Nanobody mutations against the Bragavirus tail fiber protein

Target, the tail fiber protein from Bragavirus: MKLTEERKTKLNALIRTLLHNGKNEIVFKKKDNSVRVIRCTLDYDIIPTEYHPKQDDSKLLTEKETKTPSYIRVFDTEINAWRSIITENIISVNSMLYEEILRLV

Starting nanobody, numbered sequentially along the chain: QVQLVESGGGLVQAGGSLRLSCVVSGSISSSTNFGWYRQAPGKQRELVAAIMNGRIPMYVDSVKGRFTISKDNAKKTVYLQMNSLKPEDTADYFCNLRDFGVPLLNVWGQGTQVTVSS

The predicted pose of the binder on its target:
Amino acid sequence: MKLTEERKTKLNALIRTLLHNGKNEIVFKKKDNSVRVIRCTLDYDIIPTEYHPKQDDSKLLTEKETKTPSYIRVFDTEINAWRSIITENIISVNSMLYEEILRLV
Amino acid sequence: QVQLVESGGGLVQAGGSLRLSCVVSGSISSSTNFGWYRQAPGKQRELVAAIMNGRIPMYVDSVKGRFTISKDNAKKTVYLQMNSLKPEDTADYFCNLRDFGVPLLNVWGQGTQVTVSS
């Protein structure tokens, strides 16, 4: 289902709130229809210091993410790297299905 | 093994209040999601409220401002305070526990019936 821009913004904000609170699991579908599970976070108490963005980079990344609610950058804790996830491709967050999450926005 | 037992359901007049309890028995990890779901006759079970990532309460629109989810870690109990009840809140209410940091813990209670009369 295609979301309104308002609901896309609320969905992005909800997911970012979860990501800032500890370790998280996102299951999503890639362009080739394969399913991927990613262990991820935006909680800087968990992200190793060497991977923290520099202050200027952090401001730019935050502005880009809030202006483009279709994408969320996350830190993948299994490979220690930053990734971008298209929110509409999400199947579940923390074992809650995308459809359940939409009822919260 | 983790088990969930709900209680606190009953018959109440519209505008009234009920507090549901969900007692968790057994061992759980420190990283759990708790949820309250409800199922009206002939309908699918639907999310009502959740405590996500151990500490973040979230609600569906139909209950915002009326229902409050909370937990008491010492009692291993999750609560749903339901105020300003409406007949459309009539359902079986189920507690759910999920752990997303270790494979595939997804536990349901047996449910407690809430009936709201006009």
């Amino acid at each position: 289902m295609k979301l309104t821009e308002e609901r896309k913004t609320k969905l992005n904000a909800l997911i970012r709130t979860l990501l800032h609170n500890g370790k998280n699991e996102i299951v999503f579908k890639k362009k080739d229809n394969s399913v991927r599970v990613i262990r991820c976070t935006l909680d800087y108490d968990i992200i190793p210091t060497e991977y923290h963005p520099k202050q200027d980079d952090s401001k730019l990344l935050t502005e880009k993410e809030t202006k483009t609610p279709s994408y969320i950058r996350v830190f993948d804790t299994e490979i220690n790297a930053w990734r971008s996830i298209i929110t509409e491709n999400i199947i579940s967050v923390n074992s809650m299905l995308y459809e359940e999450i939409l009822r919260l926005v | 093994q983790v088990q969930l037992v709900e209680s606190g359901g009953g018959l109440v007049q519209a505008g009234g209040s009920l507090r549901l309890s969900c007692v968790v028995s057994g061992s759980i990890s420190s990283s759990t999601n708790f949820g309250w779901y409800r199922q009206a006759p002939g309908k699918q079970r639907e999310l009502v409220a959740a405590i996500m990532n151990g500490r973040i309460p979230m609600y569906v629109d139909s209950v915002k401002g009326r229902f409050t989810i909370s937990k008491d870690n010492a009692k291993k109990t999750v609560y749903l305070q339901m105020n300003s009840l409406k007949p459309e809140d009539t359902a079986d209410y189920f507690c759910n526990l999920r752990d997303f940091g270790v494979p595939l813990l997804n536990v349901w209670g047996q449910g407690t019936q809430v009936t709201v009369s006009s």

All structures and effects on binding here are computational calls, based on predicted interfaces rather than measurements.

Trial 1. With Ala50Ser+Arg55His included, the binder was predicted to underperform the template (the best design so far, here the starting one). In CDR2, His55 preserved the arginine's hydrogen bond and packing with target Asn21, and Ser50, like alanine, only grazed target Met96. The contacts did not explain the decline, and neither mutation was kept.

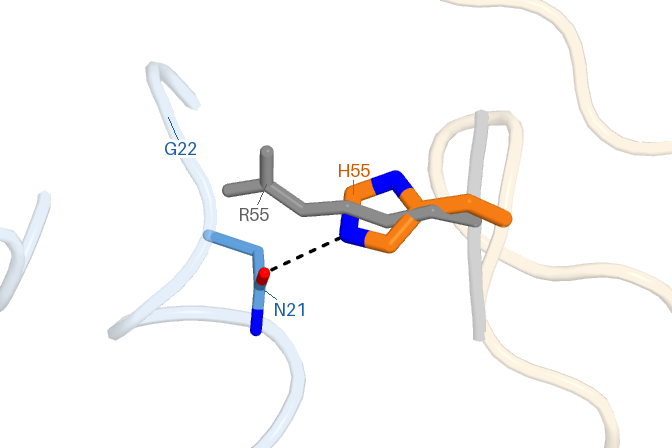
Arg55His near target Asn21 and Gly22, with the old side chain gray, the new one orange and target residues blue, as in all close-ups. In every panel, a dashed line is a polar contact in that particular model; the description keeps to bonds found in a majority of the models.

Trial 2. Asn33Ser+Phe100Ala was worth a look because it severely impaired predicted binding. In CDR1, Ser33 lost the asparagine's hydrogen bond to the backbone of target Asn94. In CDR3, Phe100 had lain against target Asn24 and Asn94 and bonded through its backbone to target Arg39, whereas alanine just brushed Asn94. Both side chains were probably too short, and both were discarded.

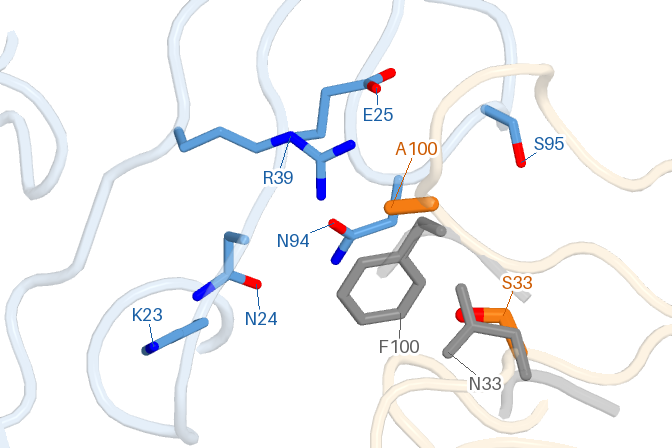
Phe100Ala and Asn33Ser near target Asn24, Arg39 and Asn94.

Trial 3. When Asn53Ser+Gly101Ser was applied, predicted binding went down. The amide of CDR2 Asn53 had hydrogen-bonded to target Asn24 and Asn94 and to the backbone of target Leu18 and Asn21. Serine, presumably unable to span that site, contacted only Asn21. CDR3 Ser101 lost the glycine's faint contact with target Arg39. The template stood.

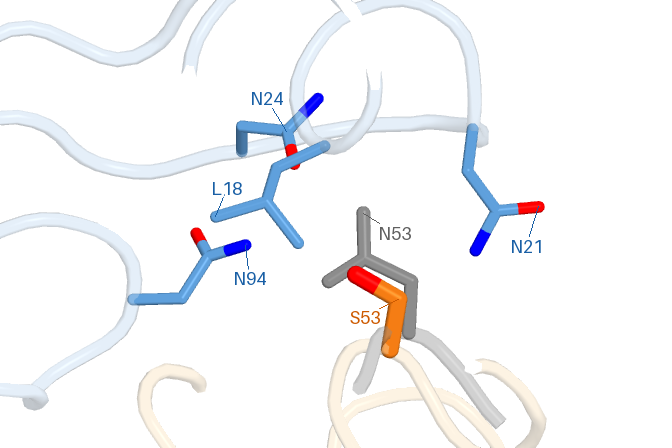
Asn53Ser among target Leu18, Asn21, Asn24 and Asn94.

Trial 4. The Asn33Met+Asn53Ile+Arg55Asn+Arg98Ile variant was predicted to be far less able to bind, and was dropped. It could not be placed reliably on the target, so its contacts were unknown. All the replaced side chains had made hydrogen bonds, and CDR3 Arg98 had also formed a salt bridge with target Glu100. Removing so much polar chemistry plausibly cost the binder its orientation.

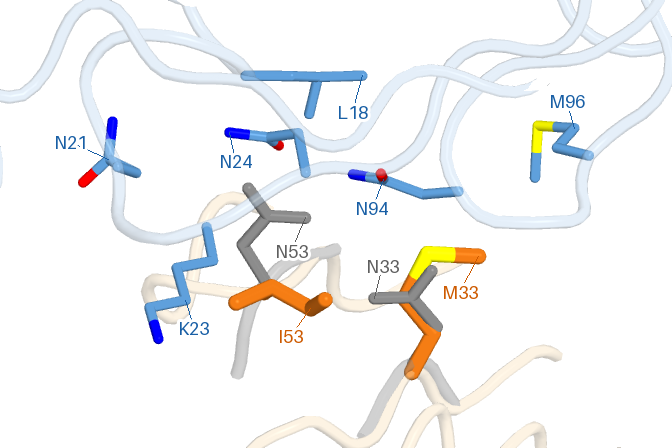
Asn53Ile and Asn33Met laid onto the template's pose, near target Leu18, Asn21, Asn24 and Asn94.

Trial 5. According to the structural model, Asn53His+Met58Leu decreased binding. His53 reproduced the asparagine's hydrogen bonds and added packing against target Asn21. In the same loop, Leu58 kept the methionine's contacts with target Leu14 and Leu104 but missed Leu18. Shorter reach or a poorer fit of the histidine ring could have been responsible. Neither mutation was retained.

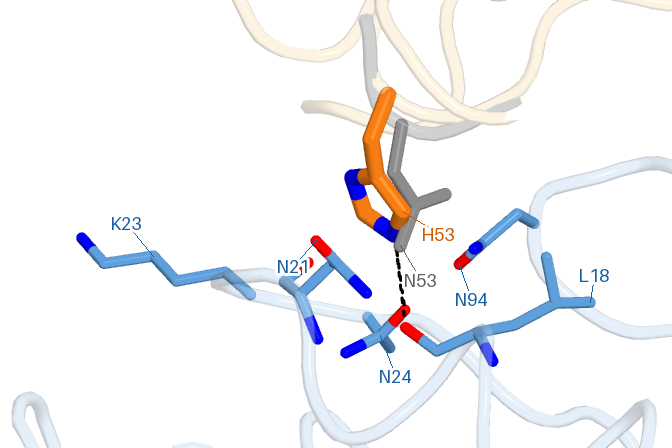
Asn53His among target Leu18, Asn21, Asn24 and Asn94.

Trial 6. The Ser31Arg+Leu104Arg variant was predicted to associate with the target more readily than the template. Neither original residue had made a lasting contact. CDR3 Arg104 now formed a salt bridge with target Glu25, and CDR1 Arg31 rested against target Lys23. The added contacts apparently outweighed the like charges of Arg31 beside Lys23 and Arg104 near target Arg39. This variant became the template.

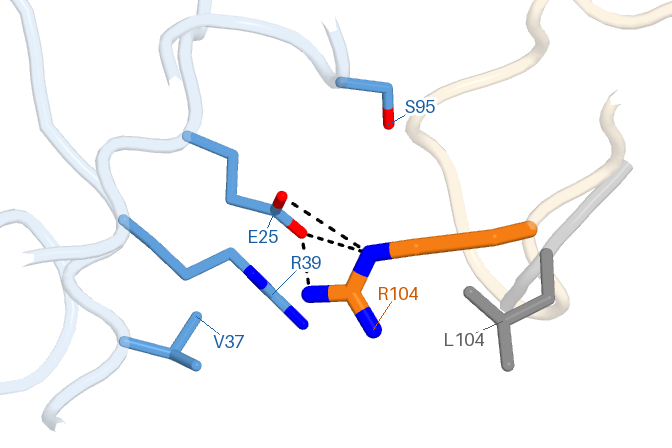
Leu104Arg near target Glu25, Val37, Arg39 and Ser95.

Trial 7. With Arg55His+Ile56Ser+Arg98Ser+Arg104Tyr included, the binder was expected to fall far below the template. It adopted a different pose, with His55 against target Lys10, Ser56 skimming that residue, Tyr104 on target His20 and Tyr44, and Ser98 without a partner. Losing the salt bridges to target Glu100 and Glu25 may have released the original site. The set was rejected.

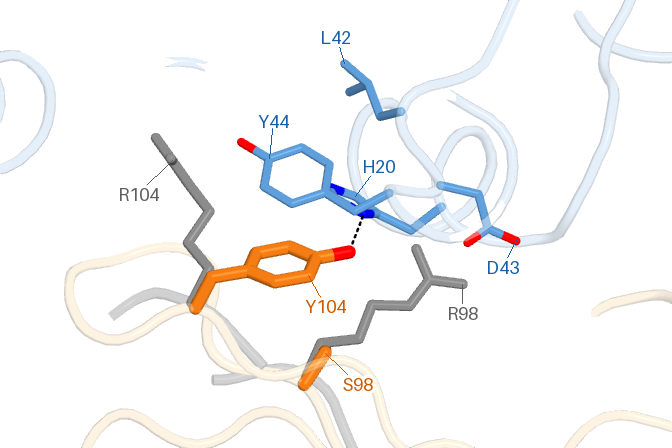
Arg104Tyr and Arg98Ser near target His20 and Tyr44, with the old binder laid onto the new pose.

Trial 8. Ala50Gly+Arg98Ile merited a look because it sharply impaired modelled binding, leaving no trustworthy pose. Ala50 had scarcely met target Met96, whereas Arg98 had paired with target Glu100 and bonded to the backbone of target Ser95. Isoleucine could do neither, making it the likelier cause, although glycine might also have loosened CDR2. The template was unchanged.

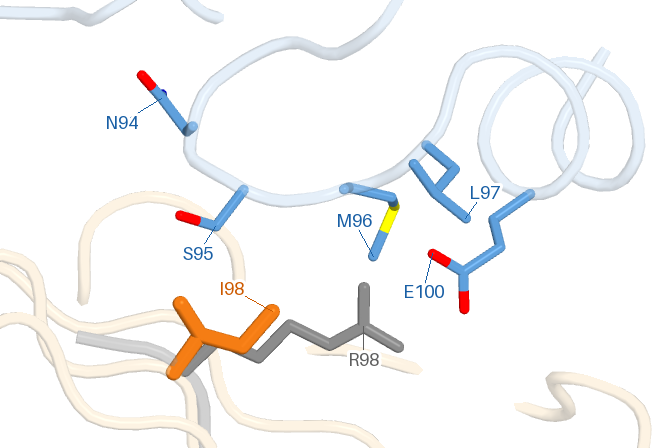
Arg98Ile laid onto the template's pose, near target Ser95, Met96 and Glu100.

Trial 9. When Met52Phe+Arg104Tyr was applied, computed binding dropped steeply. In CDR2, Phe52 retained the methionine's contacts with target Leu18 and Met96 and also reached target Leu104. Tyr104 exchanged the salt bridge to target Glu25 for a hydrogen bond and packing with target Ser95. The lost charge pair, a crowding ring at position 52 or both may have hurt. Neither went forward.

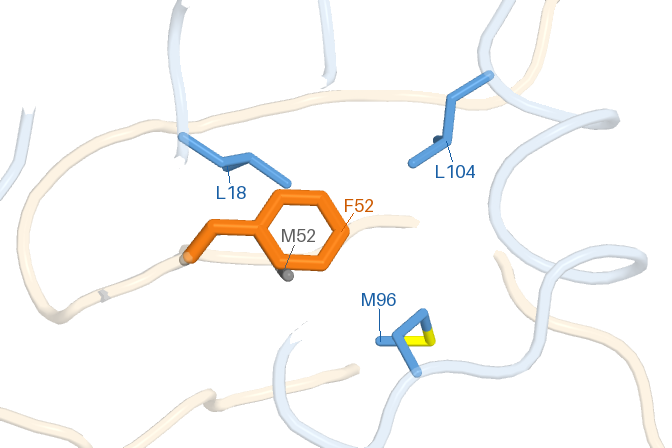
Met52Phe against target Leu18, Met96 and Leu104.

Trial 10. The Phe100Trp+Gly101Leu variant was predicted to be better able to bind. In this template Phe100 had packed only against target Asn94. Trp100 covered target Asn24, Glu25 and Asn94 and hydrogen-bonded to Asn94 and the Lys23 backbone, suggesting that a broad ring with a donor suited this polar surface. Leu101 reached target Lys23 and Arg39, which glycine had not, and framework Glu46 gained a salt bridge with target Arg103. Both mutations entered the template.

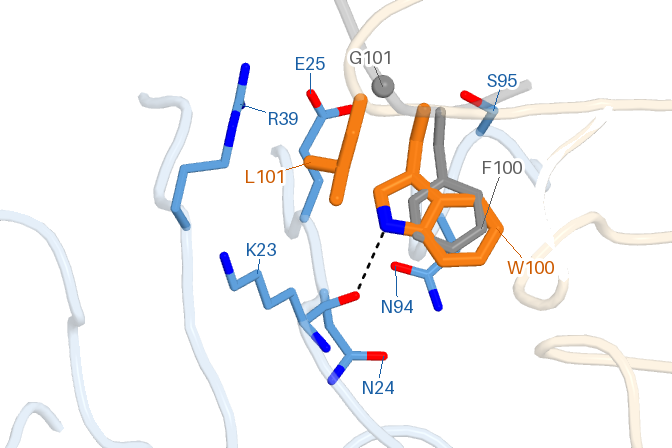
Phe100Trp and Gly101Leu near target Lys23, Asn24, Glu25, Arg39 and Asn94.

Trial 11. According to the model, Phe34Met+Met52Leu left binding essentially unaffected. CDR1 position 34 stayed clear of the target. Leu52 kept the hydrophobic contacts with target Leu18 and Met96 and added Leu14, while binder Asn53 and Arg55 lost their hydrogen bonds to target Asn21. Gains and losses may have cancelled, and the template stayed.

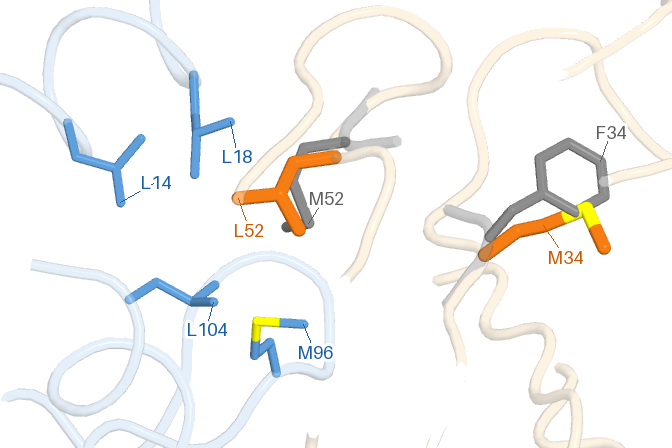
Met52Leu and Phe34Met, shown with target Leu14, Leu18, Met96 and Leu104.

Trial 12. The Thr32Ile+Met52Leu+Pro57Thr+Met58Arg variant was predicted to associate more readily than the template, and replaced it. Positions 32 and 57 remained out of contact. Leu52 lay against target Leu18 and Met96, and Arg58 against target Leu14 and Leu104, just as the methionines had. Binder Asn53 gained packing with Leu18, while Glu46 and Leu101 lost theirs with target Arg103 and Arg39, respectively. These shifts neither explained the gain nor singled out a mutation.

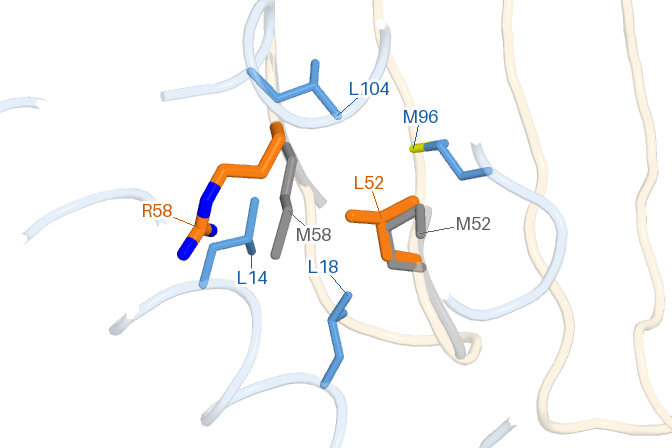
Met52Leu and Met58Arg against target Leu14, Leu18, Met96 and Leu104.

Trial 13. With Arg31Ile+Leu52Ile included, the binder was predicted to trail the template badly. Position 31 was marginal to the interface before and after. Ile52 still met target Leu18 and Met96, but binder Ile56 lost Leu18, and Asn53 and Arg55 lost their hydrogen bonds to target Asn21. Isoleucine's branch next to the backbone may have distorted CDR2. The pair was discarded.

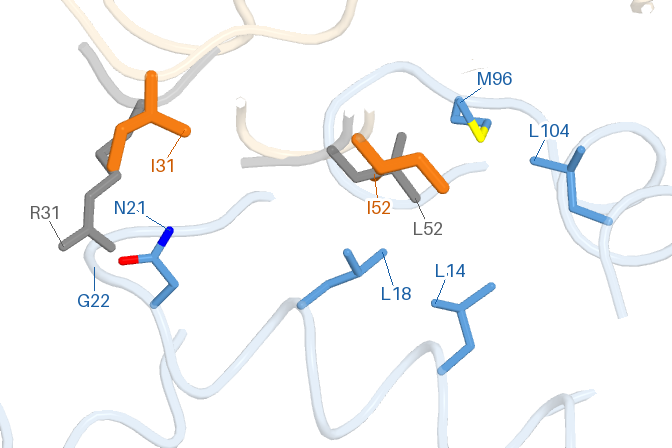
Leu52Ile and Arg31Ile near target Leu18, Asn21, Gly22 and Met96.

Trial 14. Arg55Tyr+Tyr59Trp was worth a look because it impaired predicted binding. Tyr55 packed against target Asn21 without the arginine's hydrogen bond, and binder Asn53 and Ile56 also lost contacts there. At the end of CDR2, Trp59 only skirted target Arg103 and Leu104, as tyrosine had. A looser hold on Asn21 may have contributed, and neither mutation was kept.

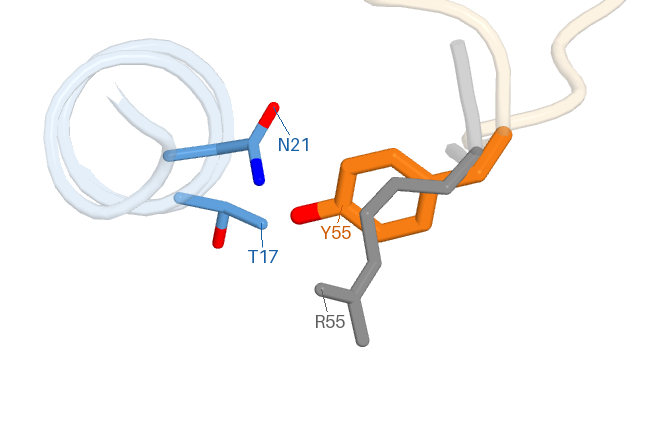
Arg55Tyr beside target Thr17 and Asn21.

Trial 15. When Ile56Ala+Tyr59Gly+Arg98Tyr+Arg104Trp was applied, modelled binding fell heavily. Ala56 lost the isoleucine's packing with target Thr17, Leu18 and Asn21, and Gly59 remained peripheral. The pose changed, putting Tyr98 by target Ala13, Thr17 and His20, with Trp104 glancing off target Tyr44 and Pro53. Aromatic rings apparently could not stand in for the charge pairs with target Glu100 and Glu25. The template stood.

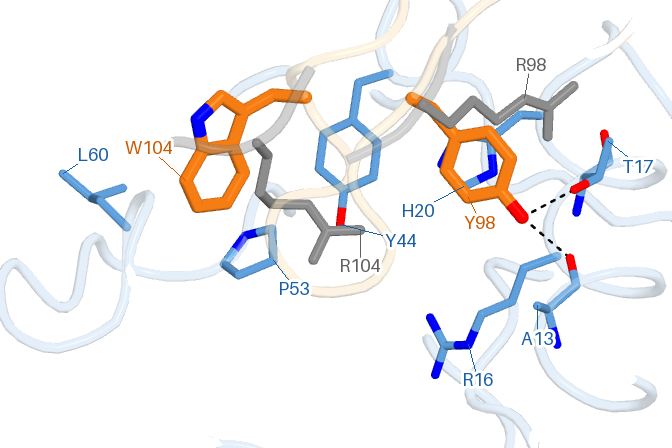
Arg98Tyr and Arg104Trp near target Thr17, His20, Tyr44 and Pro53, with the old binder laid onto the new pose.

Trial 16. The Leu52Ile+Trp100Phe variant was predicted to be much less able to bind, and was dropped. Phe100 kept a backbone bond to target Arg39 and packing with target Asn94, but lost the tryptophan's other hydrogen bonds and its coverage of target Asn24 and Glu25. Ile52 retained the leucine's partners, yet CDR2 again loosened around target Asn21. New bonds from binder Arg31 to the target backbone evidently did not compensate.

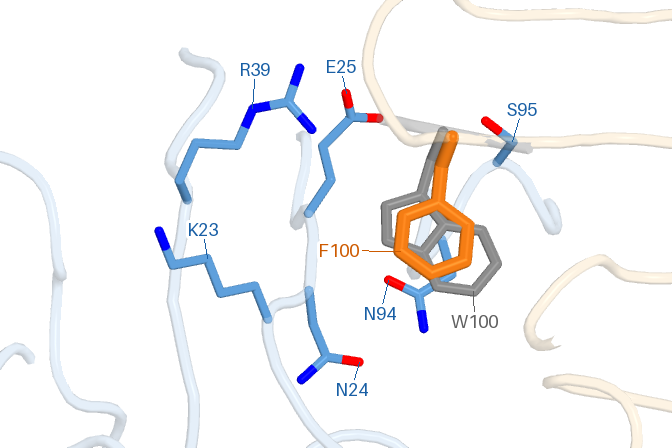
Trp100Phe near target Lys23, Asn24, Glu25 and Asn94.

Trial 17. According to the model, Tyr59Trp+Trp100Phe decreased binding. Trp59 again stayed at the margin, and Phe100 gave up the same contacts as in trial 16. The recurring loss supported tryptophan at position 100, while the milder decline suggested that Ile52 had added a penalty of its own. The template was retained.

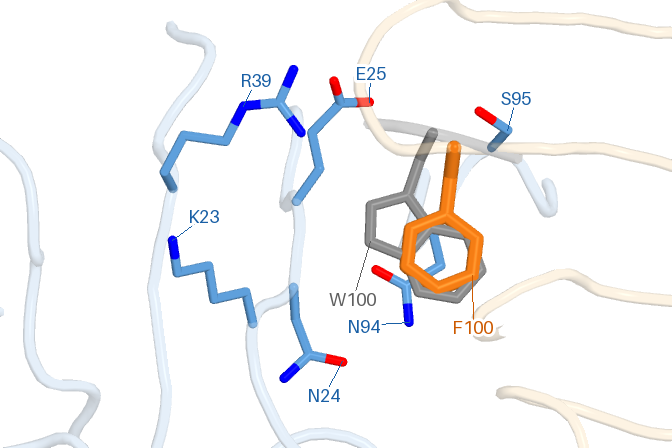
Trp100Phe beside target Asn24, Glu25, Arg39 and Asn94.

Trial 18. The Asn33Tyr+Leu101Phe variant was predicted to associate less readily than the template. Phe101 extended the leucine's contact with target Lys23 to Asn24 and Arg39. Tyr33 traded the hydrogen bond to the target Asn94 backbone for packing against Met96, and binder Arg55 left target Asn21. The extra packing seemingly did not repay the polar losses, and neither mutation was adopted.

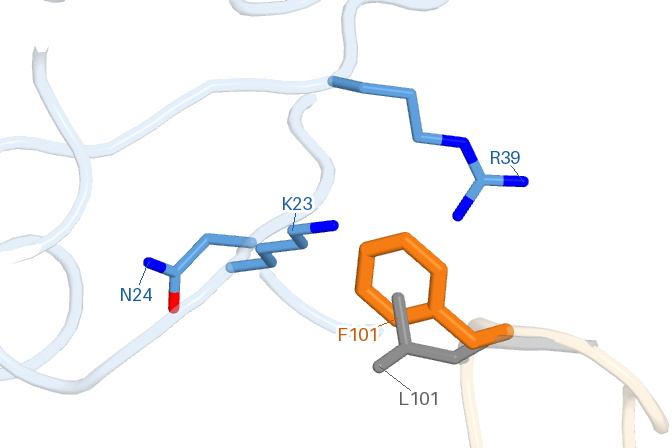
Leu101Phe against target Lys23, Asn24 and Arg39.

Trial 19. With Arg55Asn+Ile56Tyr included, the binder was expected to track the template closely. Asn55 hardly reached target Asn21, but Tyr56 preserved the isoleucine's packing with target Thr17, Leu18 and Asn21 and hydrogen-bonded to Asn21. It may have taken over the arginine's role. The template stayed as it was.

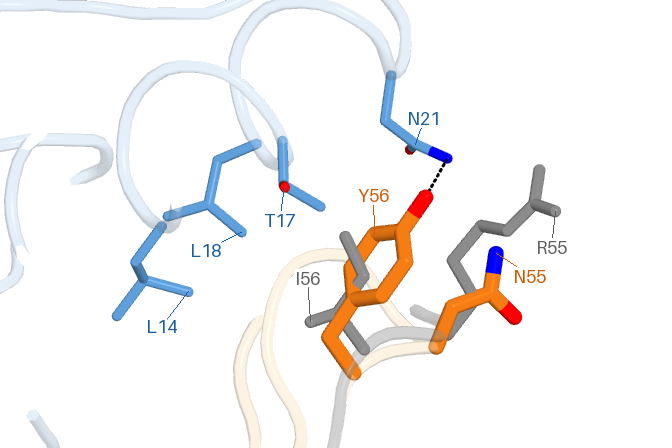
Ile56Tyr and Arg55Asn near target Thr17, Leu18 and Asn21.

The best design came from trial 12 and carried Ser31Arg+Thr32Ile+Met52Leu+Pro57Thr+Met58Arg+Phe100Trp+Gly101Leu+Leu104Arg. It was predicted to bind far better than the starting nanobody, with a confidently modelled interface.

Final sequence: QVQLVESGGGLVQAGGSLRLSCVVSGSISSRINFGWYRQAPGKQRELVAAILNGRITRYVDSVKGRFTISKDNAKKTVYLQMNSLKPEDTADYFCNLRDWLVPRLNVWGQGTQVTVSS

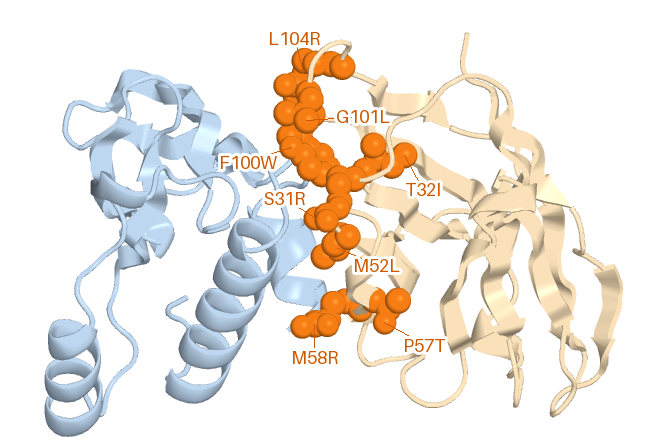
The final complex, with the target pale blue, the binder pale orange and side chains differing from the start as orange spheres.

The predictions favored a binder that covered a hydrophobic patch and secured the polar residues around it, although every mutation was tried in combination. Target Leu14, Leu18, Met96 and Leu104 were best met by leucine or methionine at binder position 52, a sizeable side chain at 56 and a long one at 58, with framework Leu47 alongside. The target's loops suited binder Asn33 and Asn53 as hydrogen-bonding partners, plus a bond to target Asn21 from position 55 or 56.

In CDR3, the predictions favored Arg98 opposite target Glu100, which framework Tyr37 also engaged, and Arg104 opposite target Glu25. They also favored Trp100 across target Asn24, Glu25 and Asn94, accompanied by Leu101 against target Lys23. They argued against shrinking position 100, placing isoleucine or phenylalanine at 52, or trading polar contacts for bulk. Above all, they argued against replacing binder Arg98, since every variant lacking it shifted pose or could not be reliably placed.